Q: The target is a DNA alkylation repair enzyme from Aerococcus viridans: MDALVKTIGYLVHKNPGLKSEMVAWSLSDNIWLKRTSMIHQLGMKGQTDTILLAETCENCLHTDEFFINKGMGWILRDYAKTNQTWVENFLKNHESDLSNLTWREATKYFYLEKNQI

The starting binder is a nanobody: QVQLQESGGGLVQAGGSLRLSCAVSGSTISTNFMDWYRQAPGKQRELVASLAPRLLAFYADSVKGRFTITRDNAKNTVYLQMNSLKPEDTAVYYCHAIRYSRDDPDDEYQYWGQGTQVTVSS

How does it sit on the target?

A: The model finds no convincing placement for it. All structures and outcomes here come from structure prediction rather than measurement, and real binding may differ. Residues are numbered sequentially along each chain, not by an antibody scheme.

Q: What does F58P do in the binder's CDR2 loop?

A: F58 has no defined contacts to lose, yet the variant is predicted to bind more weakly. It also lacks a reliable placement, so contacts cannot explain the drop. The start remains the working design.

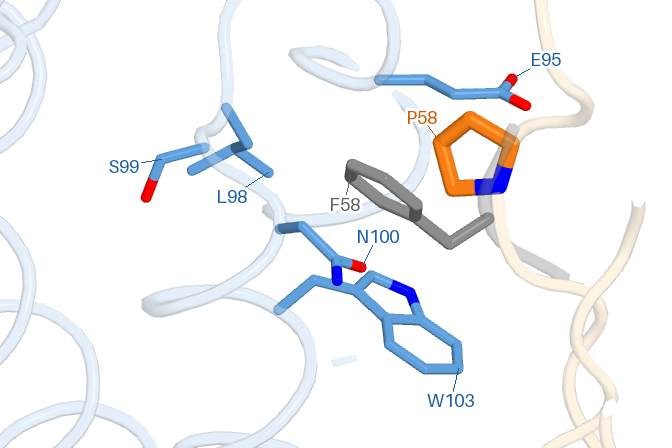
F58P near target E95, L98, S99, N100 and W103, with the old side chain gray, the new one orange and target residues blue. Only one of the repeated predictions is pictured each time, with dashes for its possible hydrogen bonds; some don't hold up in repeat predictions, and the text doesn't count them.

Q: And F58R/D107I/Q110H?

A: None of the three old residues has a defined partner. This variant is more likely to bind, by the model, and becomes the working design. R58 hydrogen-bonds to the backbone of target L98 and S99 and rests against target W103, while I107 and H110 in CDR3 make no lasting contact. Arginine suits a site offering backbone carbonyls beside an aromatic ring, though its share of the gain is not isolated.

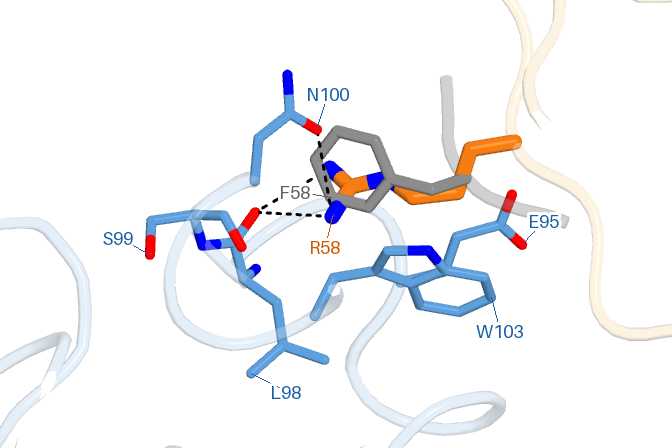
F58R beside target L98, S99 and W103.

Q: What about T31I/R58Y?

A: T31 in CDR1 touches target Y111, and R58 holds the site just described. Predicted binding is much weaker, with no dependable placement. Tyrosine probably cannot reproduce arginine's hydrogen bonds, but T31I may contribute too.

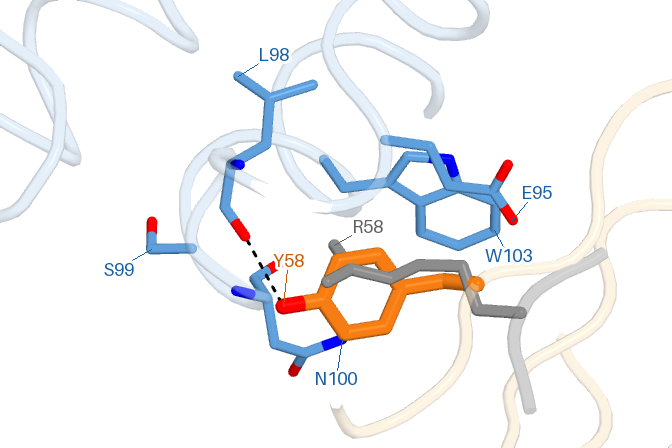
R58Y with target L98, S99 and W103.

Q: How does S50G/L56D fare?

A: In CDR2, S50 grazes target R104, and L56 lies against target E88, K92, W103 and F110. The model rates this variant far less likely to bind and cannot settle its position. Aspartate plausibly fits poorly among aromatic rings and a glutamate, and glycine may loosen the binder's backbone.

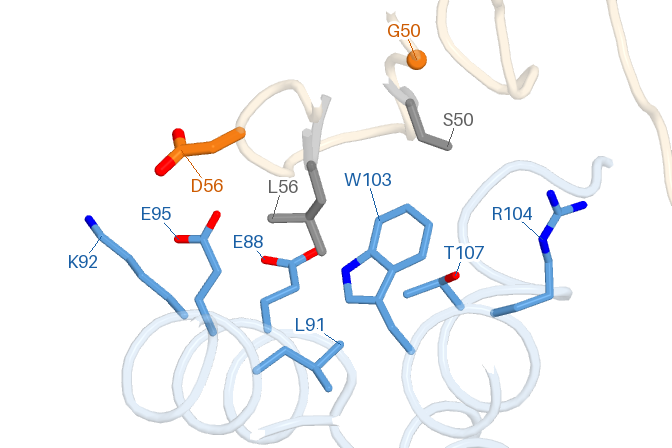
S50G/L56D among target E88, K92, W103 and R104.

Q: What happens with D104Y in CDR3?

A: D104 only brushes target Y109. The variant is predicted to bind much more weakly and has no clear placement. So light a contact does not explain this; aspartate may help shape the loop.

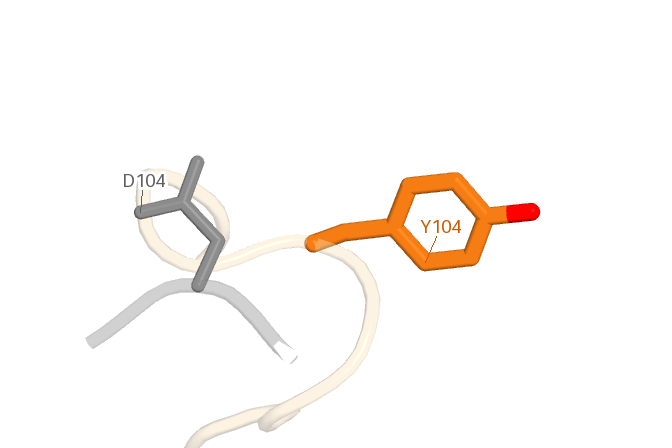
D104Y laid onto the earlier design's pose, with no target residue close enough to draw.

Q: And R54G?

A: R54 in CDR2 leans on target F110 and Y111. The variant is predicted to bind more tightly, so R54G joins the working design. G54 just reaches target F110 and L112. Binder L56 trades target F110 for L91, and binder P53 leaves target Y111. Removing bulk or gaining glycine's backbone freedom may let the loop seat more comfortably.

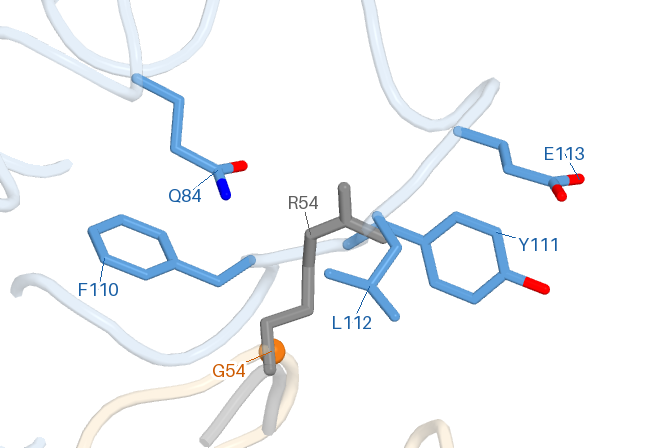
R54G near target F110, Y111 and L112.

Q: What does R58V/P105E do?

A: R58 still engages target L98, S99 and W103. P105 in CDR3 sits against target R77 and Y109, and its backbone hydrogen-bonds to target K108. Binding becomes far less likely, by the model, and the placement is uncertain. Valine has no side-chain hydrogen-bond donors, and losing proline may slacken CDR3; either could be responsible.

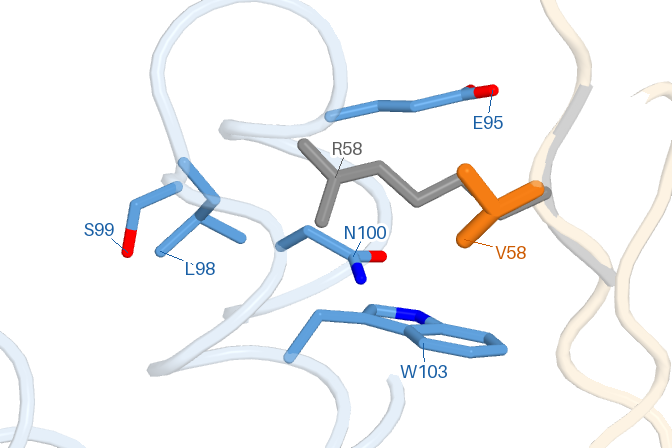
R58V laid onto the earlier design's pose, near target L98, S99 and W103.

Q: How about S30G/D35N/L56F?

A: In CDR1, S30 has no stable partner, while D35 forms a salt bridge with target R104. L56 touches target E88, L91 and K92. The prediction is weaker binding. Neither G30 nor N35 holds a contact, although F56 keeps leucine's partners and adds target W103 and F110. Binder R58 gains a hydrogen bond to target N100, and binder E108 pairs with target K108 but nears the like-charged target E105. Losing the D35 salt bridge may outweigh the additions.

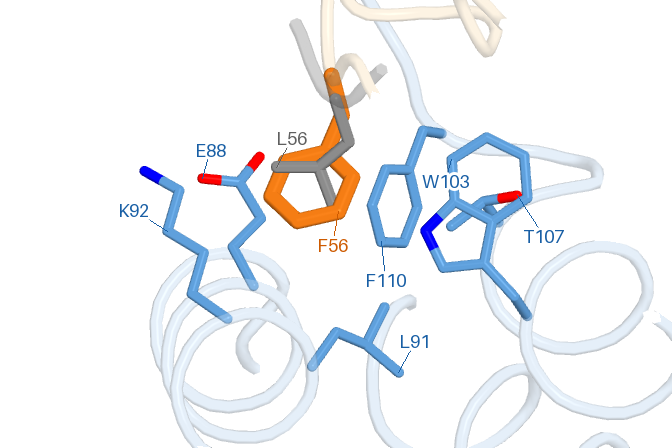
L56F among target E88, L91, K92, W103 and F110.

Q: What comes of F33Y/R58K/R102D?

A: F33 in CDR1 contacts target W103, R104, T107 and K108, R58 bonds to the target backbone, and R102 in CDR3 skims target Y109. This variant is predicted to bind far more weakly and loses its defined position. Lysine keeps the charge but lacks arginine's flat array of donors, which may matter, as may the added hydroxyl or the charge reversal.

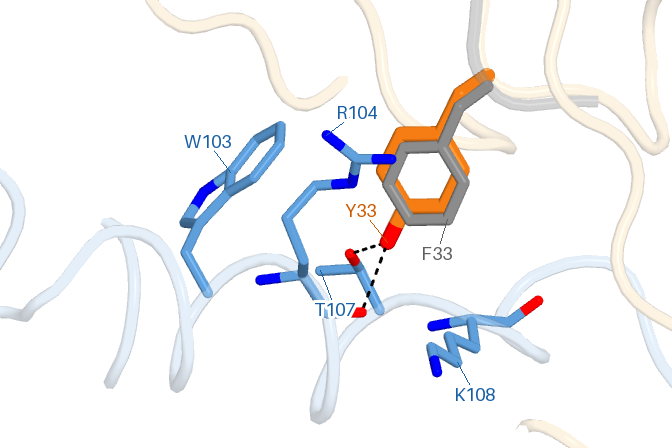
F33Y facing target W103, R104, T107 and K108.

Q: And R58F alone?

A: It replaces the arginine that meets target L98, S99 and W103. The model makes binding much less likely and offers no trustworthy placement. This single reversion shows that the working design depends on R58, probably because phenylalanine can pack but cannot supply its hydrogen bonds.

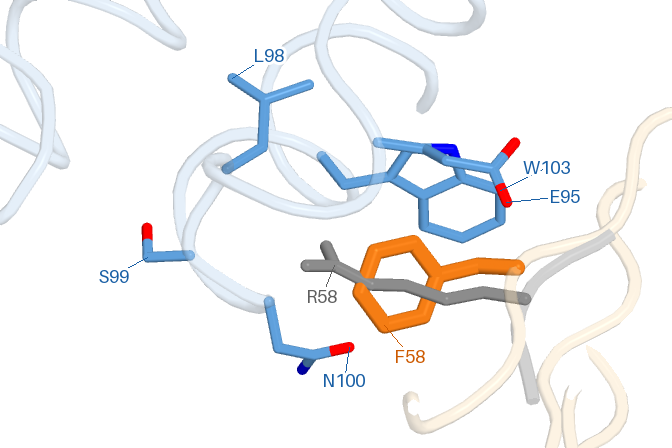
R58F beside target L98, S99 and W103.

Q: What about N32L/R58F/R102P?

A: N32 in CDR1 has no persistent contact, R58 has those same partners, and R102 lightly touches target Y109. Expected binding is again much weaker, with the position unresolved. R58F could account for that alone, and the other substitutions do not rescue it.

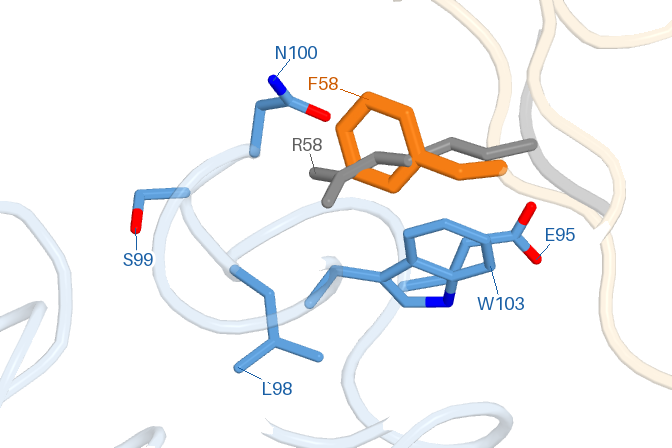
R58F in this variant, with target L98, S99 and W103.

Q: How does G54L/I98W/Y100W turn out?

A: G54 brushes target F110 and L112. In CDR3, I98 grazes target R104 and Y100 rests on target K108. The variant is far less likely to bind, by the model, and finds no settled placement. All three residues grow, so crowding is plausible, but none can be singled out.

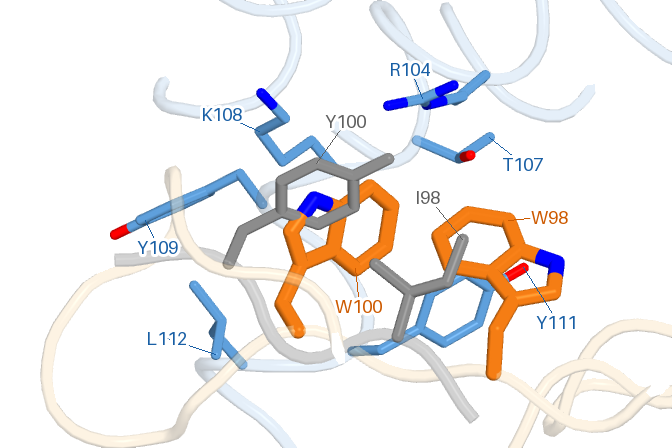
I98W/Y100W near target R104, K108 and Y109.

Q: What does R58L do?

A: R58 combines bonds to the backbone of target L98 and S99 with packing against target W103. Predicted binding weakens sharply. L58 touches target E95 and W103 but makes no hydrogen bonds, suggesting that packing alone is insufficient here.

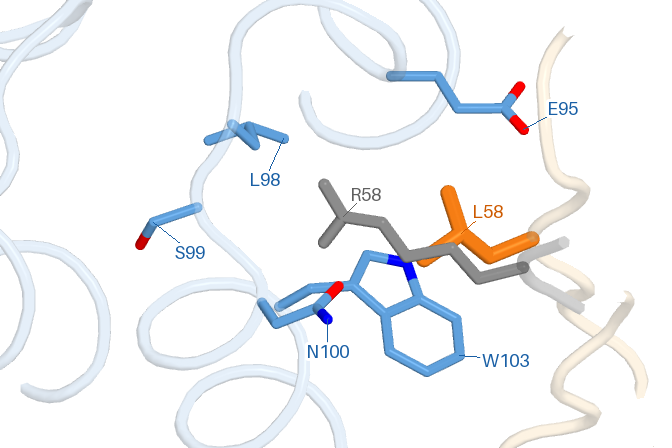
R58L with target E95, L98, S99 and W103.

Q: And L56F/R58I/Y100R?

A: L56 meets target E88, L91 and K92, R58 holds its backbone site, and Y100 touches target K108. The variant is predicted to bind more weakly, in a shifted pose. F56 contacts target L91, K92, E95 and W103, I58 contacts target N100 and W103, and R100 hydrogen-bonds to the backbone of target K108. These apparently fail to repay the loss of R58's bonds and of the one between binder S101 and target Y109.

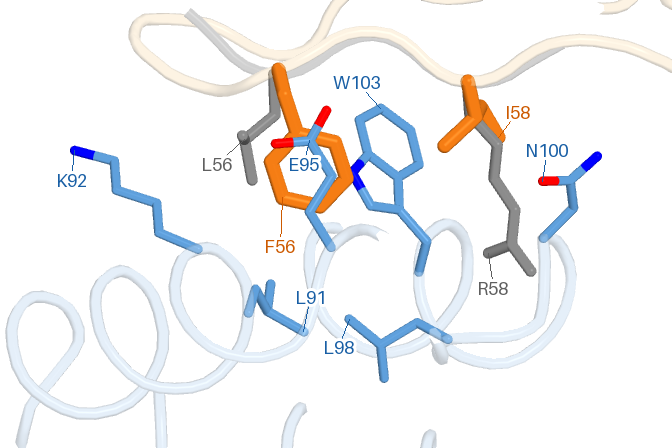
L56F/R58I near target L91, K92, N100 and W103, with the old binder laid onto the new pose.

Q: What happens with L55F/L56Y/D106F?

A: L55 in CDR2 touches target L112, and L56 target E88, L91 and K92. D106 in CDR3 forms a salt bridge with target K70, close to the like-charged target E105. Binding is less likely, by the model. F55 spreads across target E88, L91, K92, T107 and F110, and Y56 hydrogen-bonds to the backbone of target L91, but F106 finds no steady partner. The missing salt bridge may be the cost, along with packing lost at binder A52 and P53.

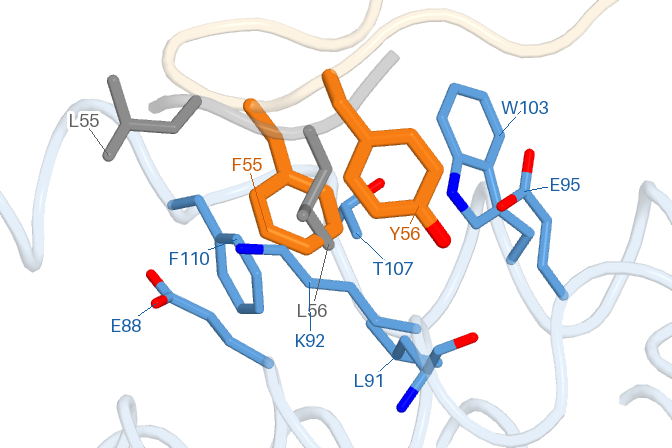
L55F/L56Y among target E88, L91, K92 and F110.

Q: And L55Q/L56Y?

A: The leucines start with those same contacts, around target L112 and L91 respectively. Weaker binding is predicted. Q55 holds no contact, Y56 lies against target E88 and W103, and binder P53 leaves target F110. Reduced hydrophobic packing is a likely cause.

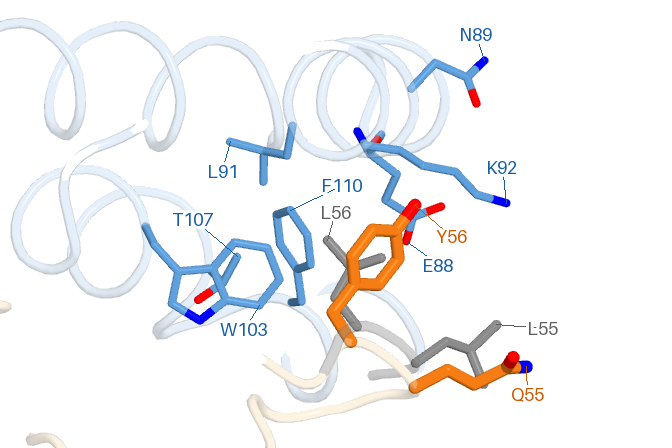
L55Q/L56Y near target E88, W103 and F110.

Q: How about R58H/R102D?

A: R58 bonds to target L98 and S99, while R102 just reaches target Y109. The model expects much weaker binding and cannot place the variant reliably. Histidine may be too short to replace arginine, though R102D is never tested alone.

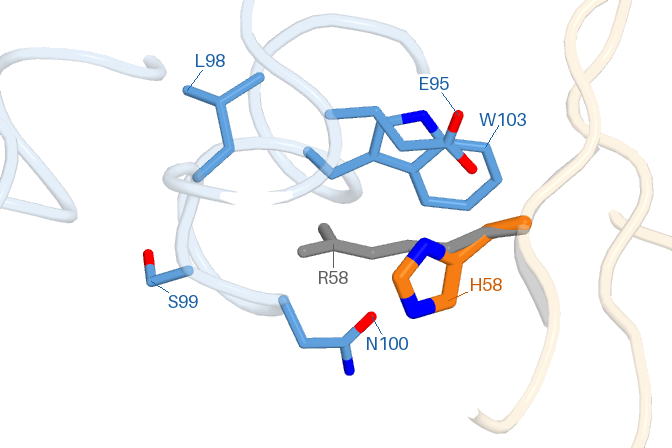
R58H beside target L98, S99 and W103.

Q: What does P53S/L56P/Y100E do?

A: P53 touches target F110, L56 target E88, L91 and K92, and Y100 target K108. This variant is much less likely to bind, by the model. The pose shifts: E100 forms salt bridges with target K70, R77 and K108, S53 bonds to the backbone of target K108, and P56 only skims target W103 and F110. Binder F33 loses target W103 and T107, and binder D35 loses target R104. The new charge pairs seem unable to compensate for that disrupted centre.

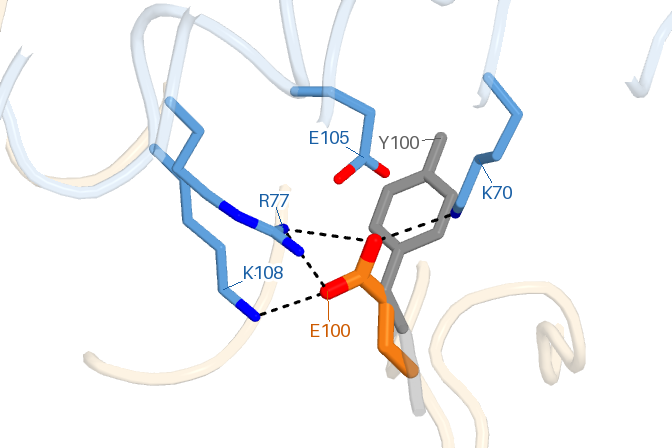
Y100E near target K70, R77, E105 and K108, with the old binder laid onto the new pose.

Q: And F33L/A57T?

A: F33 contacts target W103, R104, T107 and K108, while A57 in CDR2 grazes target E95 and W103. The variant is predicted to bind more tightly and becomes the working design. L33 keeps target W103 and R104, and T57 touches as lightly as alanine. Binder Y37 gains a hydrogen bond to target R104, and binder R58 and Y59 engage target E95, although R58 loses target S99 and binder P53 loses target F110. The smaller leucine may let its neighbours settle closer, but the two substitutions are not separated.

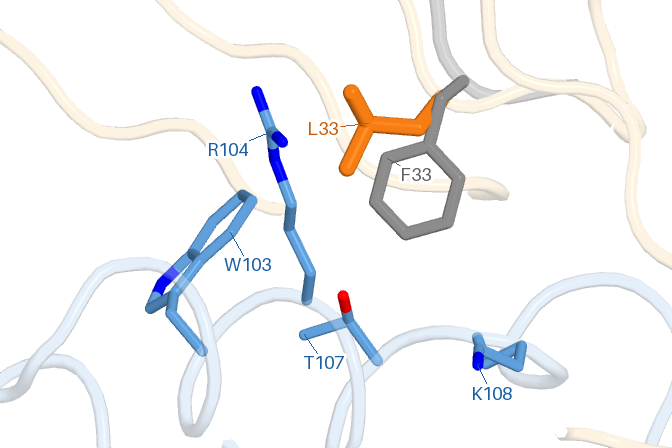
F33L facing target W103, R104, T107 and K108.

Q: Which design is best overall?

A: The one carrying F33L/R54G/A57T/F58R/D107I/Q110H: QVQLQESGGGLVQAGGSLRLSCAVSGSTISTNLMDWYRQAPGKQRELVASLAPGLLTRYADSVKGRFTITRDNAKNTVYLQMNSLKPEDTAVYYCHAIRYSRDDPDIEYHYWGQGTQVTVSS

It is predicted to bind far more tightly than the start, with moderate confidence in the interface.

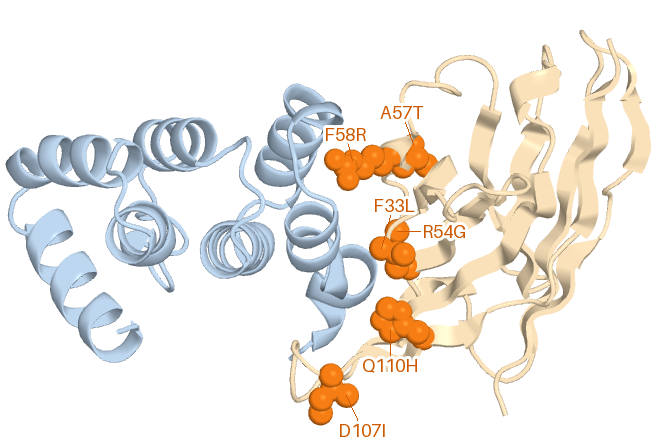
The final complex, with the target pale blue, the binder pale orange and side chains that differ from the start as orange spheres.

Q: What does this target want from a binder?

A: Most clearly, the predictions favor arginine at binder position 58. In the final design it lies against target W103 and hydrogen-bonds to target N100 and the backbone of target E95 and L98. Every variant replacing it fares worse. Nearby, they favor surrounding target R104 with an acid at 35, a hydrogen-bonding tyrosine at 37 and hydrophobic binder L33 and I98. In CDR2 they favor glycine at 54 and leucine at 56, the latter against target L91, K92 and W103.

In CDR3, the favored design keeps Y100 on target K108, P105 on target R77 and Y109, and acids at 106 and 108 paired with target K70 and K108, though no single substitution tests these. Binder D104 is also worth keeping despite its minimal contact.

The predictions discourage swapping the CDR2 leucines for polar residues, enlarging several interface residues at once, and giving up established hydrogen bonds or salt bridges for extra aromatic packing.